# A nanobody against Capnocytophaga immunity protein 8

A histidine on a loop marks this site on immunity protein 8 of a Capnocytophaga polymorphic toxin system. Beside it lie helices carrying a mixture of acidic, polar and hydrophobic side chains.

Target sequence: MKELLFEEDKEYVAIVEASKCRTYIGFIEALNEAFFIHTGQEPHINDTMWYIFSSDVGHRKIKMLFMRSGALKKLPIYDEIIADLIQWKRYWESENAKNQLEWEFC

Starting nanobody: QVQLQESGGGLVQPGGSLRLSCAASGTTVSRNVMGWYRQAPGKERELVASIYPNGGTYYAESVEGRFTISRDNVKNTLYLQMNSLKPEDTAMYYCRDRLLDSWGQGTQVTVSS

This is the structural model for those sequences.
């Protein structure tokens, strides 16, 4: 029996709690929560990156909304988060023409 | 226990070059987001460059095109090649492992005539 498979070019919107992004581990935890990543192990950015930016994941278009981010922009970690997002966008979009990573600080 | 040991700093004239090294133990530089940071007197510490497990890199605008971050996975060592040095590059330079929130002791770079 042949079934029609629906491909949806739907944007996945990840709600990232910026109040948790005061340390790098807190940033990893906030991402894991936003993407429902549960490894059963200590947070590690390598695992988070693998789950978010996997060719096996159905989400090609990703938007990260950093909620309540006003205080974050004044913290030293903000430069690290921006650097990560820029590098991740370059990586993800180079892997497939349909891949997209965007973010917004709200 | 993680240890990061920077070296290669020194006094250099404007336009000169230096190569900084960060020998790591207790962590694997190829598996973590590694970075170089600097702090000039009276200023906050700032990100200079990062290298990611997949080999991607990031540079602050003030150093892009002049500095190159790299690593040697066999020696477990992080590098920063600094070319076309300017007086404003004068700072203490630090190696950092973001995952383990670890810093080295720093190495002084002074760019002066």
């Amino acid at each position: 029996m042949k079934e029609l498979l629906f491909e949806e070019d739907k944007e996945y919107v990840a709600i990232v709690e910026a109040s948790k992004c005061r340390t790098y581990i807190g940033f990893i935890e906030a991402l894991n929560e936003a993407f429902f990543i549960h490894t059963g192990q200590e947070p590690h950015i390598n695992d988070t990156m693998w789950y978010i930016f996997s060719s096996d994941v159905g989400h090609r278009k990703i938007k990260m909304l950093f909620m309540r981010s006003g205080a974050l922009k004044k913290l030293p970690i903000y430069d690290e988060i921006i650097a990560d997002l820029i590098q991740w966008k370059r990586y993800w979009e180079s892997e497939n023409a349909k891949n997209q990573l965007e973010w917004e600080f709200c | 226990q993680v240890q990061l040991q920077e070296s290669g700093g020194g006094l250099v004239q404007p336009g000169g070059s230096l190569r900084l090294s960060c020998a790591a133990s207790g962590t694997t530089v190829s598996r973590n987001v590694m970075g170089w940071y600097r702090q000039a007197p009276g200023k906050e510490r700032e990100l200079v460059a990062s290298i990611y497990p997949n080999g991607g890199t990031y540079y602050a605008e003030s150093v892009e095109g002049r500095f190159t971050i790299s690593r040697d996975n066999v020696k477990n060592t992080l590098y920063l090649q600094m070319n076309s040095l300017k007086p404003e590059d004068t700072a203490m330079y630090y190696c950092r492992d973001r995952l383990l929130d670890s810093w080295g002791q720093g190495t002084q770079v002074t760019v002066s005539s």

All complexes here are computed models, and all outcomes are predicted from them rather than measured. Numbering runs sequentially along each chain, not by an antibody scheme.

Initially, the binder's CDR1 meets target His44 and Ile45, CDR2 lies along the helix bearing Ala83 to Gln87, and CDR3 reaches target Tyr24, His44, Glu80 and Asp84. Each variant is made from, and compared with, the best design so far, called the template.

## 1. R31Q and N32S

With R31Q and N32S in CDR1, the variant underperforms the starting design in silico. Binder Arg31 only grazes the target, whereas Gln31 hydrogen-bonds to target Asn46 and makes a backbone hydrogen bond with His44. However, the shorter Ser32 loses Asn32's hydrogen bond to His44. That loss may outweigh the gains, though the swaps are not tested separately. Neither is kept.

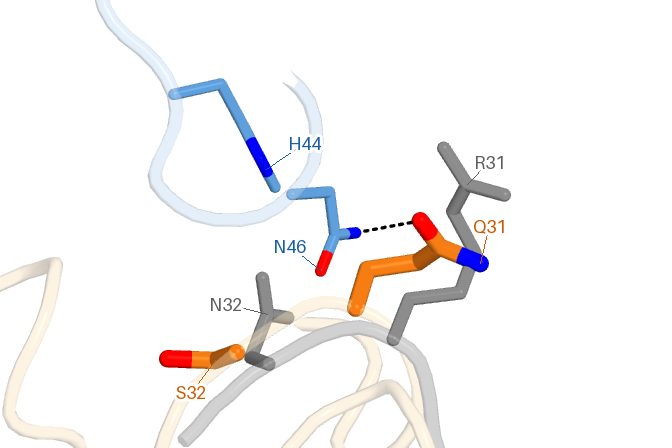
R31Q and N32S beside target His44 and Asn46, with old side chains gray, new ones orange and target residues blue. In every panel, a dashed line is a polar contact in that particular model; only those that persist from model to model count as bonds in the text.

## 2. Y58R and L99D

Pairing Y58R in CDR2 with L99D in CDR3 underperforms by a wide margin in silico. In the template, binder Tyr58 rests against target Ala83 and Ile86, and Leu99 against target His44. The variant cannot be placed reliably on the target. Putting charges at these packing positions is plausibly costly, and both swaps are dropped.

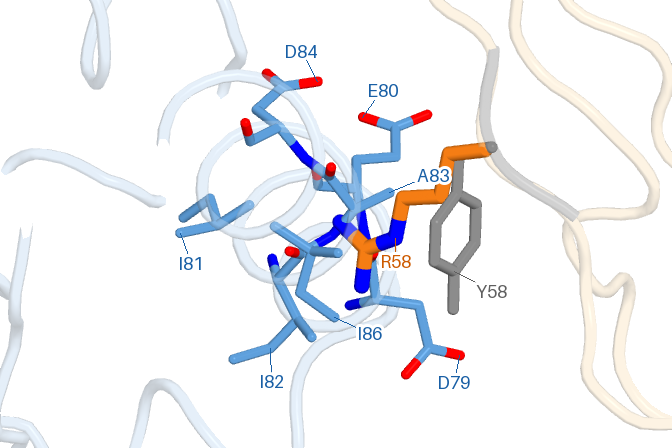
Y58R laid onto the earlier design's pose, near target Asp79, Glu80, Ala83 and Ile86.

## 3. L99M

The CDR3 swap L99M outperforms the template in silico. Binder Leu99 contacts target His44, while Met99 also reaches Tyr24, Ile28 and Ile45. Methionine's longer, unbranched side chain probably threads into this hydrophobic patch more easily than leucine's. Met99 joins the template.

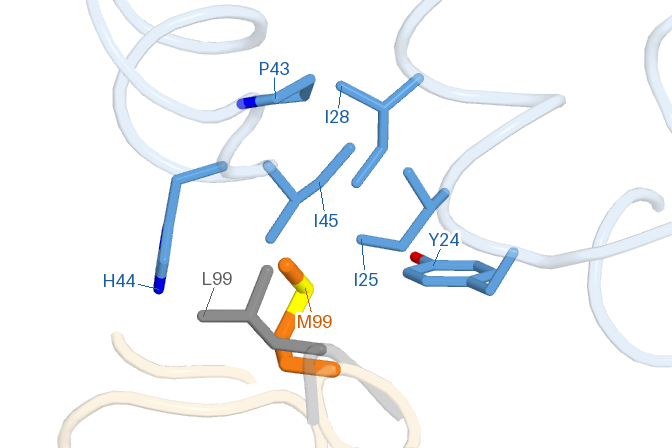
L99M among target Tyr24, Ile28, His44 and Ile45.

## 4. Y58M

In silico, Y58M in CDR2 greatly underperforms. The ring that covers target Ala83 and Ile86 is gone, and no dependable binding arrangement emerges. Hydrophobic character alone seems insufficient here, perhaps because a flat, rigid surface suits the helix better. Binder Tyr58 stays.

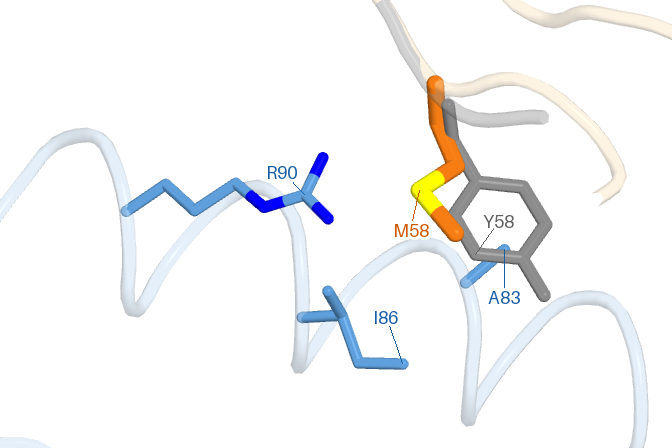
Y58M near target Ala83, Ile86 and Arg90.

## 5. Y52N

Y52N, also in CDR2, runs about level with the template in silico. Binder Tyr52 lies against target Asp84 and Gln87, hydrogen-bonding to Asp84 and to the backbone of Ala83 and Asp84. Asn52 instead hydrogen-bonds to Gln87, while binder Arg98 gains a salt bridge to target Glu80. These new contacts may offset the losses, but the swap is not adopted.

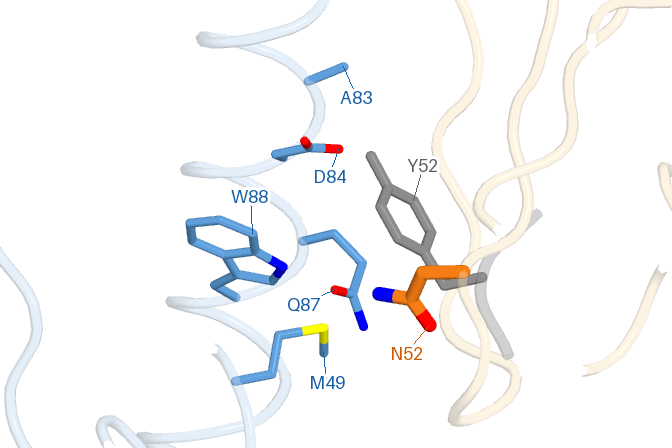
Y52N facing target Ala83, Asp84 and Gln87.

## 6. R96K

The variant carrying R96K in CDR3 outperforms the template in silico. Both arginine and lysine form a salt bridge to target Glu80, so the contacts do not explain the improvement. Lys96 is carried forward alongside Met99.

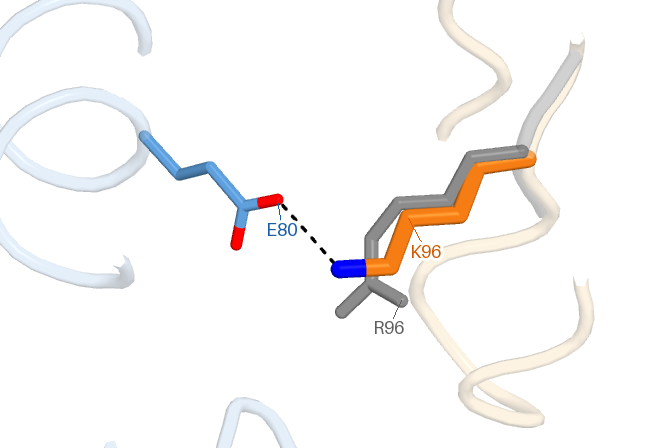
R96K opposite target Glu80.

## 7. R98H

R98H in CDR3 underperforms severely in silico. Binder Arg98 presses against target Tyr24 and Glu80, hydrogen-bonds to the Glu80 backbone and forms a salt bridge with Asp84. With histidine, the binder's placement becomes uncertain. Being shorter and mostly uncharged at neutral pH, histidine probably cannot do the same jobs. The template keeps Arg98.

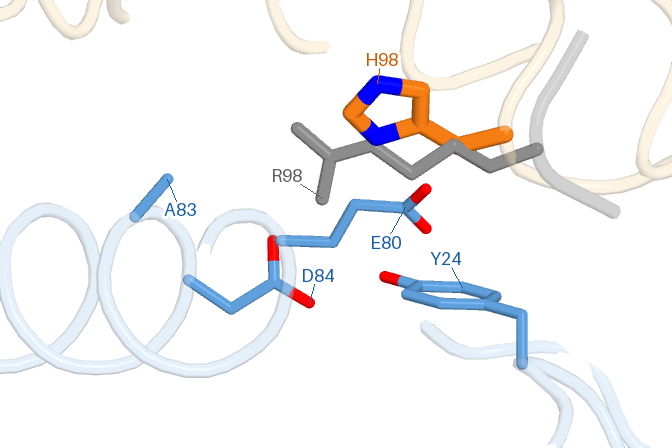
R98H beside target Tyr24, Glu80 and Asp84.

## 8. G56M and Y58M

Together, the CDR2 swaps G56M and Y58M underperform heavily in silico. Binder Gly56 scarcely meets target Gln87, whereas Met56 contacts target Met49 and Tyr91. Position 58 leaves target Ala83 and Ile86 for Gln87, Trp88 and Tyr91, and the whole binder shifts.

Although binder Arg98 gains a salt bridge to Glu80, Tyr37 stops packing against that target residue. Binder Asn32 and Tyr52 also lose their respective hydrogen bonds to target His44 and the Asp84 backbone. The new packing appears to come at the expense of the established interface, and the pair is discarded.

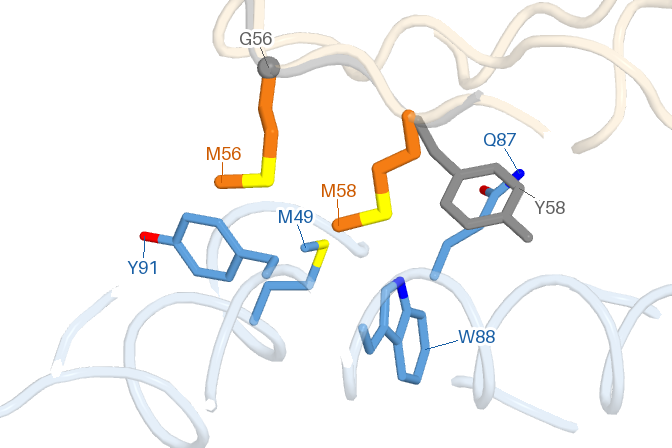
G56M and Y58M near target Met49, Gln87, Trp88 and Tyr91, with the old binder laid onto the new pose.

## 9. N32D and P53E

Combining N32D in CDR1 with P53E in CDR2 outperforms the template in silico. Binder Asp32 preserves the hydrogen bond to target His44. Glu53 lies against target Asn46, as Pro53 does, and adds a hydrogen bond to it. Elsewhere, binder framework residue Leu47 gains contact with target Asp79, while Arg98 loses its bond to the target's Glu80 backbone.

Carboxylates readily accept hydrogen bonds from histidine and asparagine, which may explain the gain, although neither swap can be credited alone. Both enter the template.

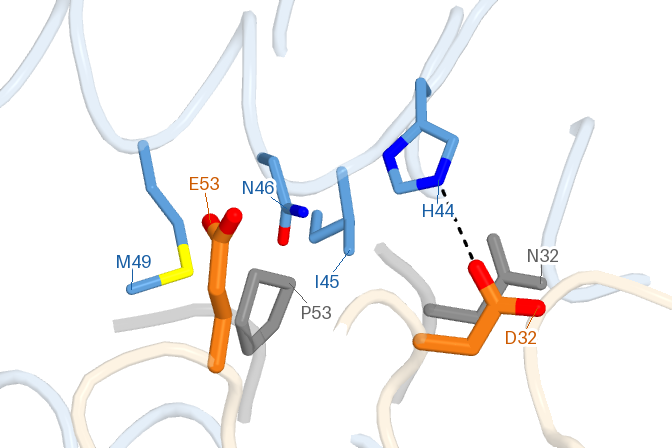
N32D and P53E around target His44, Ile45, Asn46 and Met49.

## 10. M99F

With M99F in CDR3, the design greatly underperforms in silico. Binder Phe99 retains Met99's contacts with target Ile28 and His44 but loses Tyr24 and Ile45. Like leucine, a rigid ring seems less able than methionine to follow the shape of this patch. Met99 remains.

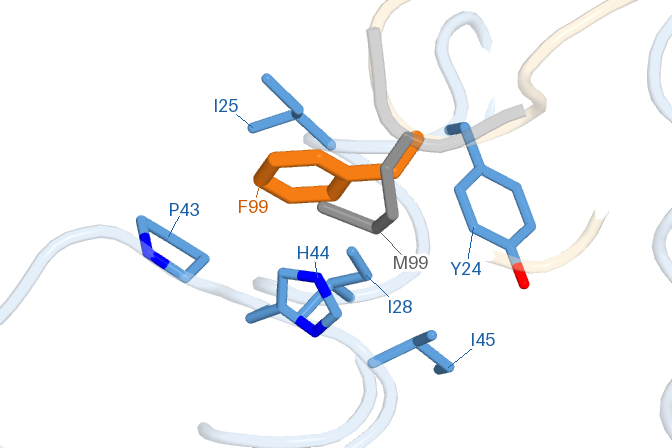
M99F among target Tyr24, Ile28, His44 and Ile45.

## 11. R98K

The CDR3 swap R98K underperforms by a large margin in silico. Binder Lys98 keeps the packing with target Tyr24 and Glu80 and the salt bridge to Asp84, and even adds a bridge to Glu80. However, binder Lys96 loses its own bridge to Glu80, and Leu47 leaves target Asp79. The lysines may compete for one carboxylate, so preserving charge need not preserve the surrounding network. Arg98 is retained.

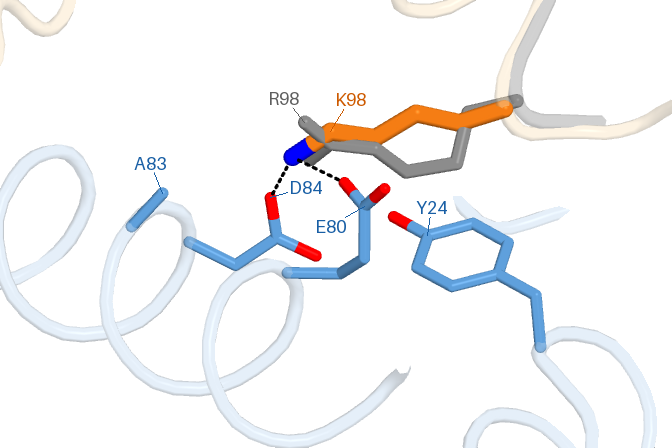
R98K near target Tyr24, Glu80 and Asp84.

## 12. G56R and Y58F

In silico, G56R with Y58F in CDR2 underperforms sharply. Binder Phe58 keeps tyrosine's contacts with target Ala83 and Ile86. Arg56 settles against target Gln87 and Tyr91, where glycine only skims Gln87. These contacts do not account for the decline, though the loop may need glycine's backbone freedom. The template is unchanged.

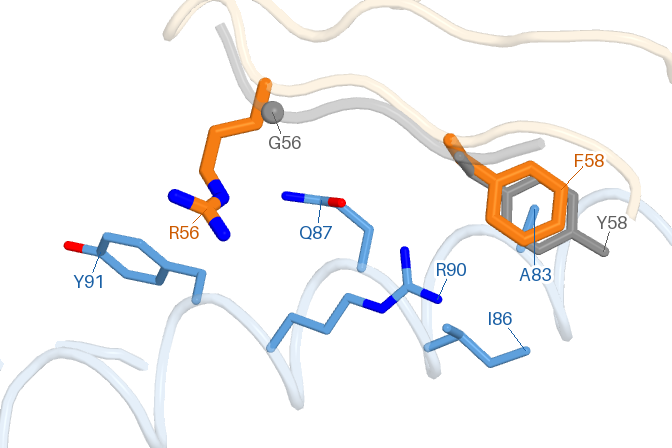
G56R and Y58F along target Ala83, Ile86, Gln87 and Tyr91.

## 13. Y58F

Y58F alone roughly matches the template in silico. The ring still covers target Ala83 and Ile86, although binder Leu47 loses contact with target Asp79. Tyrosine's hydroxyl therefore seems dispensable, which points to G56R, alone or in combination, as the previous variant's problem. The template keeps Tyr58.

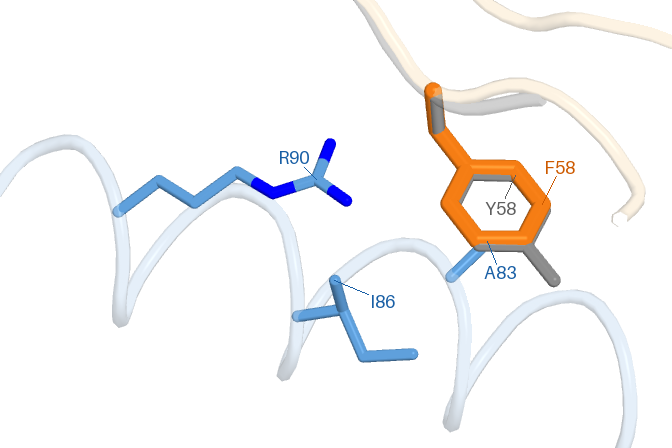
Y58F beside target Ala83, Ile86 and Arg90.

## 14. Y58W

Y58W performs about on par with the template in silico. Binder Trp58 meets target Ala83 and Ile86 just as tyrosine does. All three aromatic residues tried here serve similarly, suggesting that a ring face matters more than its size. The swap is not carried forward.

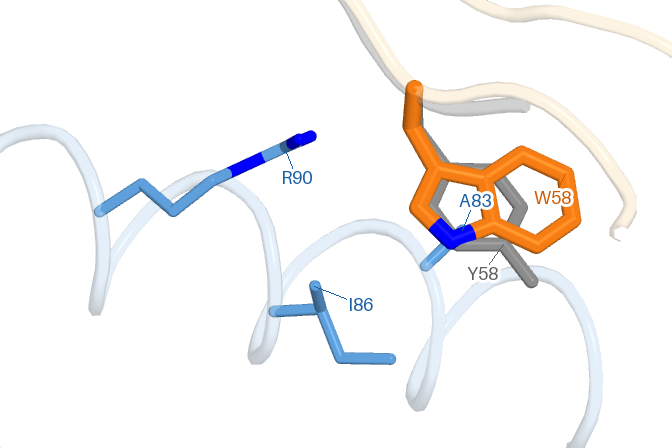
Y58W next to target Ala83, Ile86 and Arg90.

## 15. R31L and Y52F

The variant with R31L in CDR1 and Y52F in CDR2 underperforms in silico. In the current template, binder Arg31 makes a backbone hydrogen bond with target Asn46, but Leu31 has no lasting contact. Phe52 keeps the packing with target Asp84 and Gln87 and adds Met49 and Trp88, yet loses tyrosine's hydrogen bonds. Binder Leu47 also leaves target Asp79.

Lost polar contacts may be responsible, but the earlier tolerance of Y52N cautions against blaming the missing hydroxyl alone. Neither swap is kept.

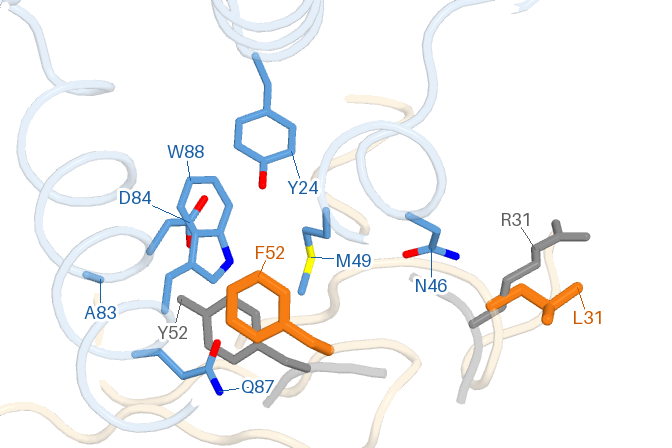
R31L and Y52F with target Asn46, Met49, Asp84, Gln87 and Trp88.

## 16. R98E

R98E in CDR3 strongly underperforms in silico. It removes the arginine that lies against target Tyr24 and Glu80 and pairs with Asp84, and the model yields no trustworthy complex. Repulsion between glutamate and these acidic target residues is a likely cause. Binder Arg98 stays.

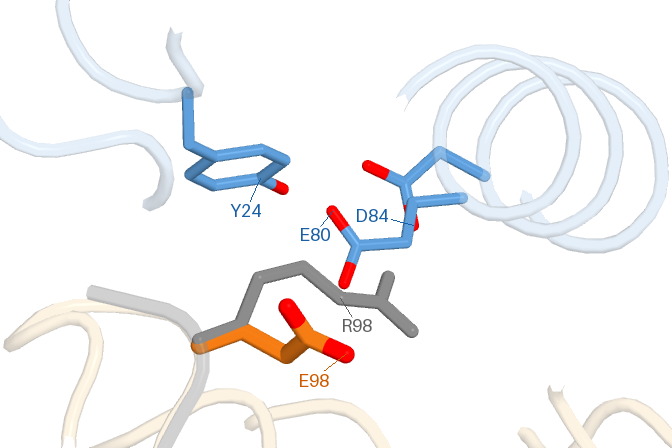
R98E laid onto the earlier design's pose, near target Tyr24, Glu80 and Asp84.

## 17. R31F and V33M

The CDR1 pair R31F and V33M underperforms the template in silico. Binder Val33 only brushes target Ile45, whereas Met33 sits against both Ile45 and Tyr24, and binder Asp32 gains packing with target His44. Against that, Phe31 loses the backbone hydrogen bond with target Asn46, and binder Arg98 and Leu47 part from target Tyr24 and Asp79, respectively. Met33 may crowd Arg98, but its effect is not isolated. Both swaps are dropped.

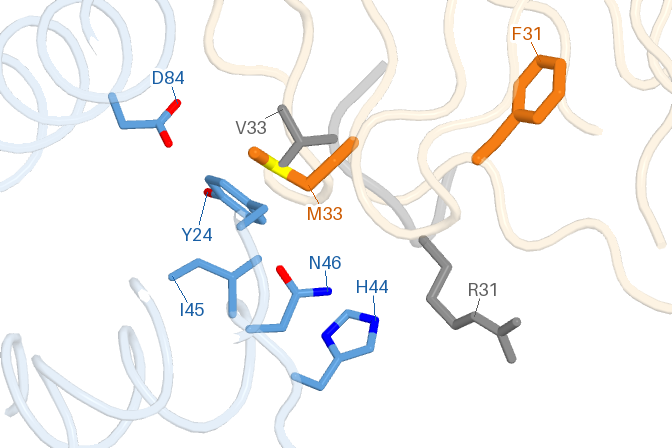
R31F and V33M near target Tyr24, His44, Ile45 and Asn46.

## 18. N54I and Y58F

In silico, N54I with Y58F in CDR2 underperforms. Binder Asn54 hardly reaches target Gln87 and Tyr91, while Ile54 contacts target Met49 and Tyr91. Phe58 stays on target Ala83 and Ile86. Binder Gly55 gains a backbone hydrogen bond with target Gln87, and Arg98 regains its bond to the target's Glu80 backbone.

However, binder Tyr52 loses its bonds to the backbone of target Ala83 and Asp84, and Leu47 leaves target Asp79. Since Y58F alone is about neutral, N54I is the likelier cause, perhaps by repositioning the loop. The pair is not adopted.

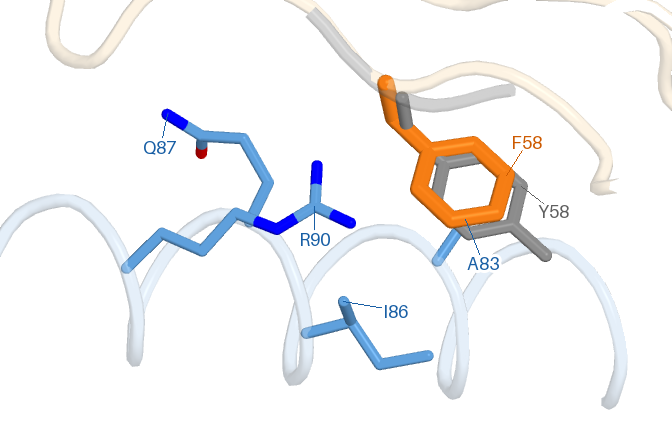
Y58F in this variant, beside target Ala83, Ile86, Gln87 and Arg90.

## What this target wants from a binder

The best design is variant 9, which carries N32D, P53E, R96K and L99M. It far outperforms the starting nanobody in silico, and its interface is predicted with confidence.

Final sequence: QVQLQESGGGLVQPGGSLRLSCAASGTTVSRDVMGWYRQAPGKERELVASIYENGGTYYAESVEGRFTISRDNVKNTLYLQMNSLKPEDTAMYYCKDRMLDSWGQGTQVTVSS

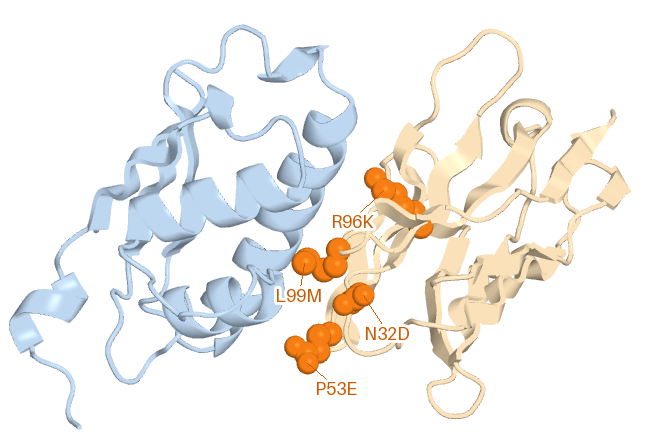
The final complex, with the target pale blue, the binder pale orange and side chains that differ from the start as orange spheres.

In the binder's CDR3, the predictions favor positive charges facing the acidic helix: Lys96 for target Glu80, and specifically Arg98 for target Asp84 and Tyr24. They also favor flexible Met99 over leucine or phenylalanine against target Tyr24, Ile28, His44 and Ile45.

Around that core, they favor an aromatic ring at binder position 58 over target Ala83 and Ile86, and the pair Asp32 and Glu53 as hydrogen-bond partners for target His44 and Asn46. Binder position 52 accommodates tyrosine or asparagine, both able to hydrogen-bond to the helix. Binder Arg31, Tyr37 and Leu47 meet target Asn46, Glu80 and Asp79, respectively, though none is tested alone.

The predictions argue against replacing binder Arg98, removing the ring at 58 or introducing one at 99. Less certainly, because the evidence comes from paired swaps, they disfavor large side chains at 56 and added hydrophobic bulk at 31, 33 or 54. New contacts at the margins are best judged alongside what the rest of the modeled interface loses.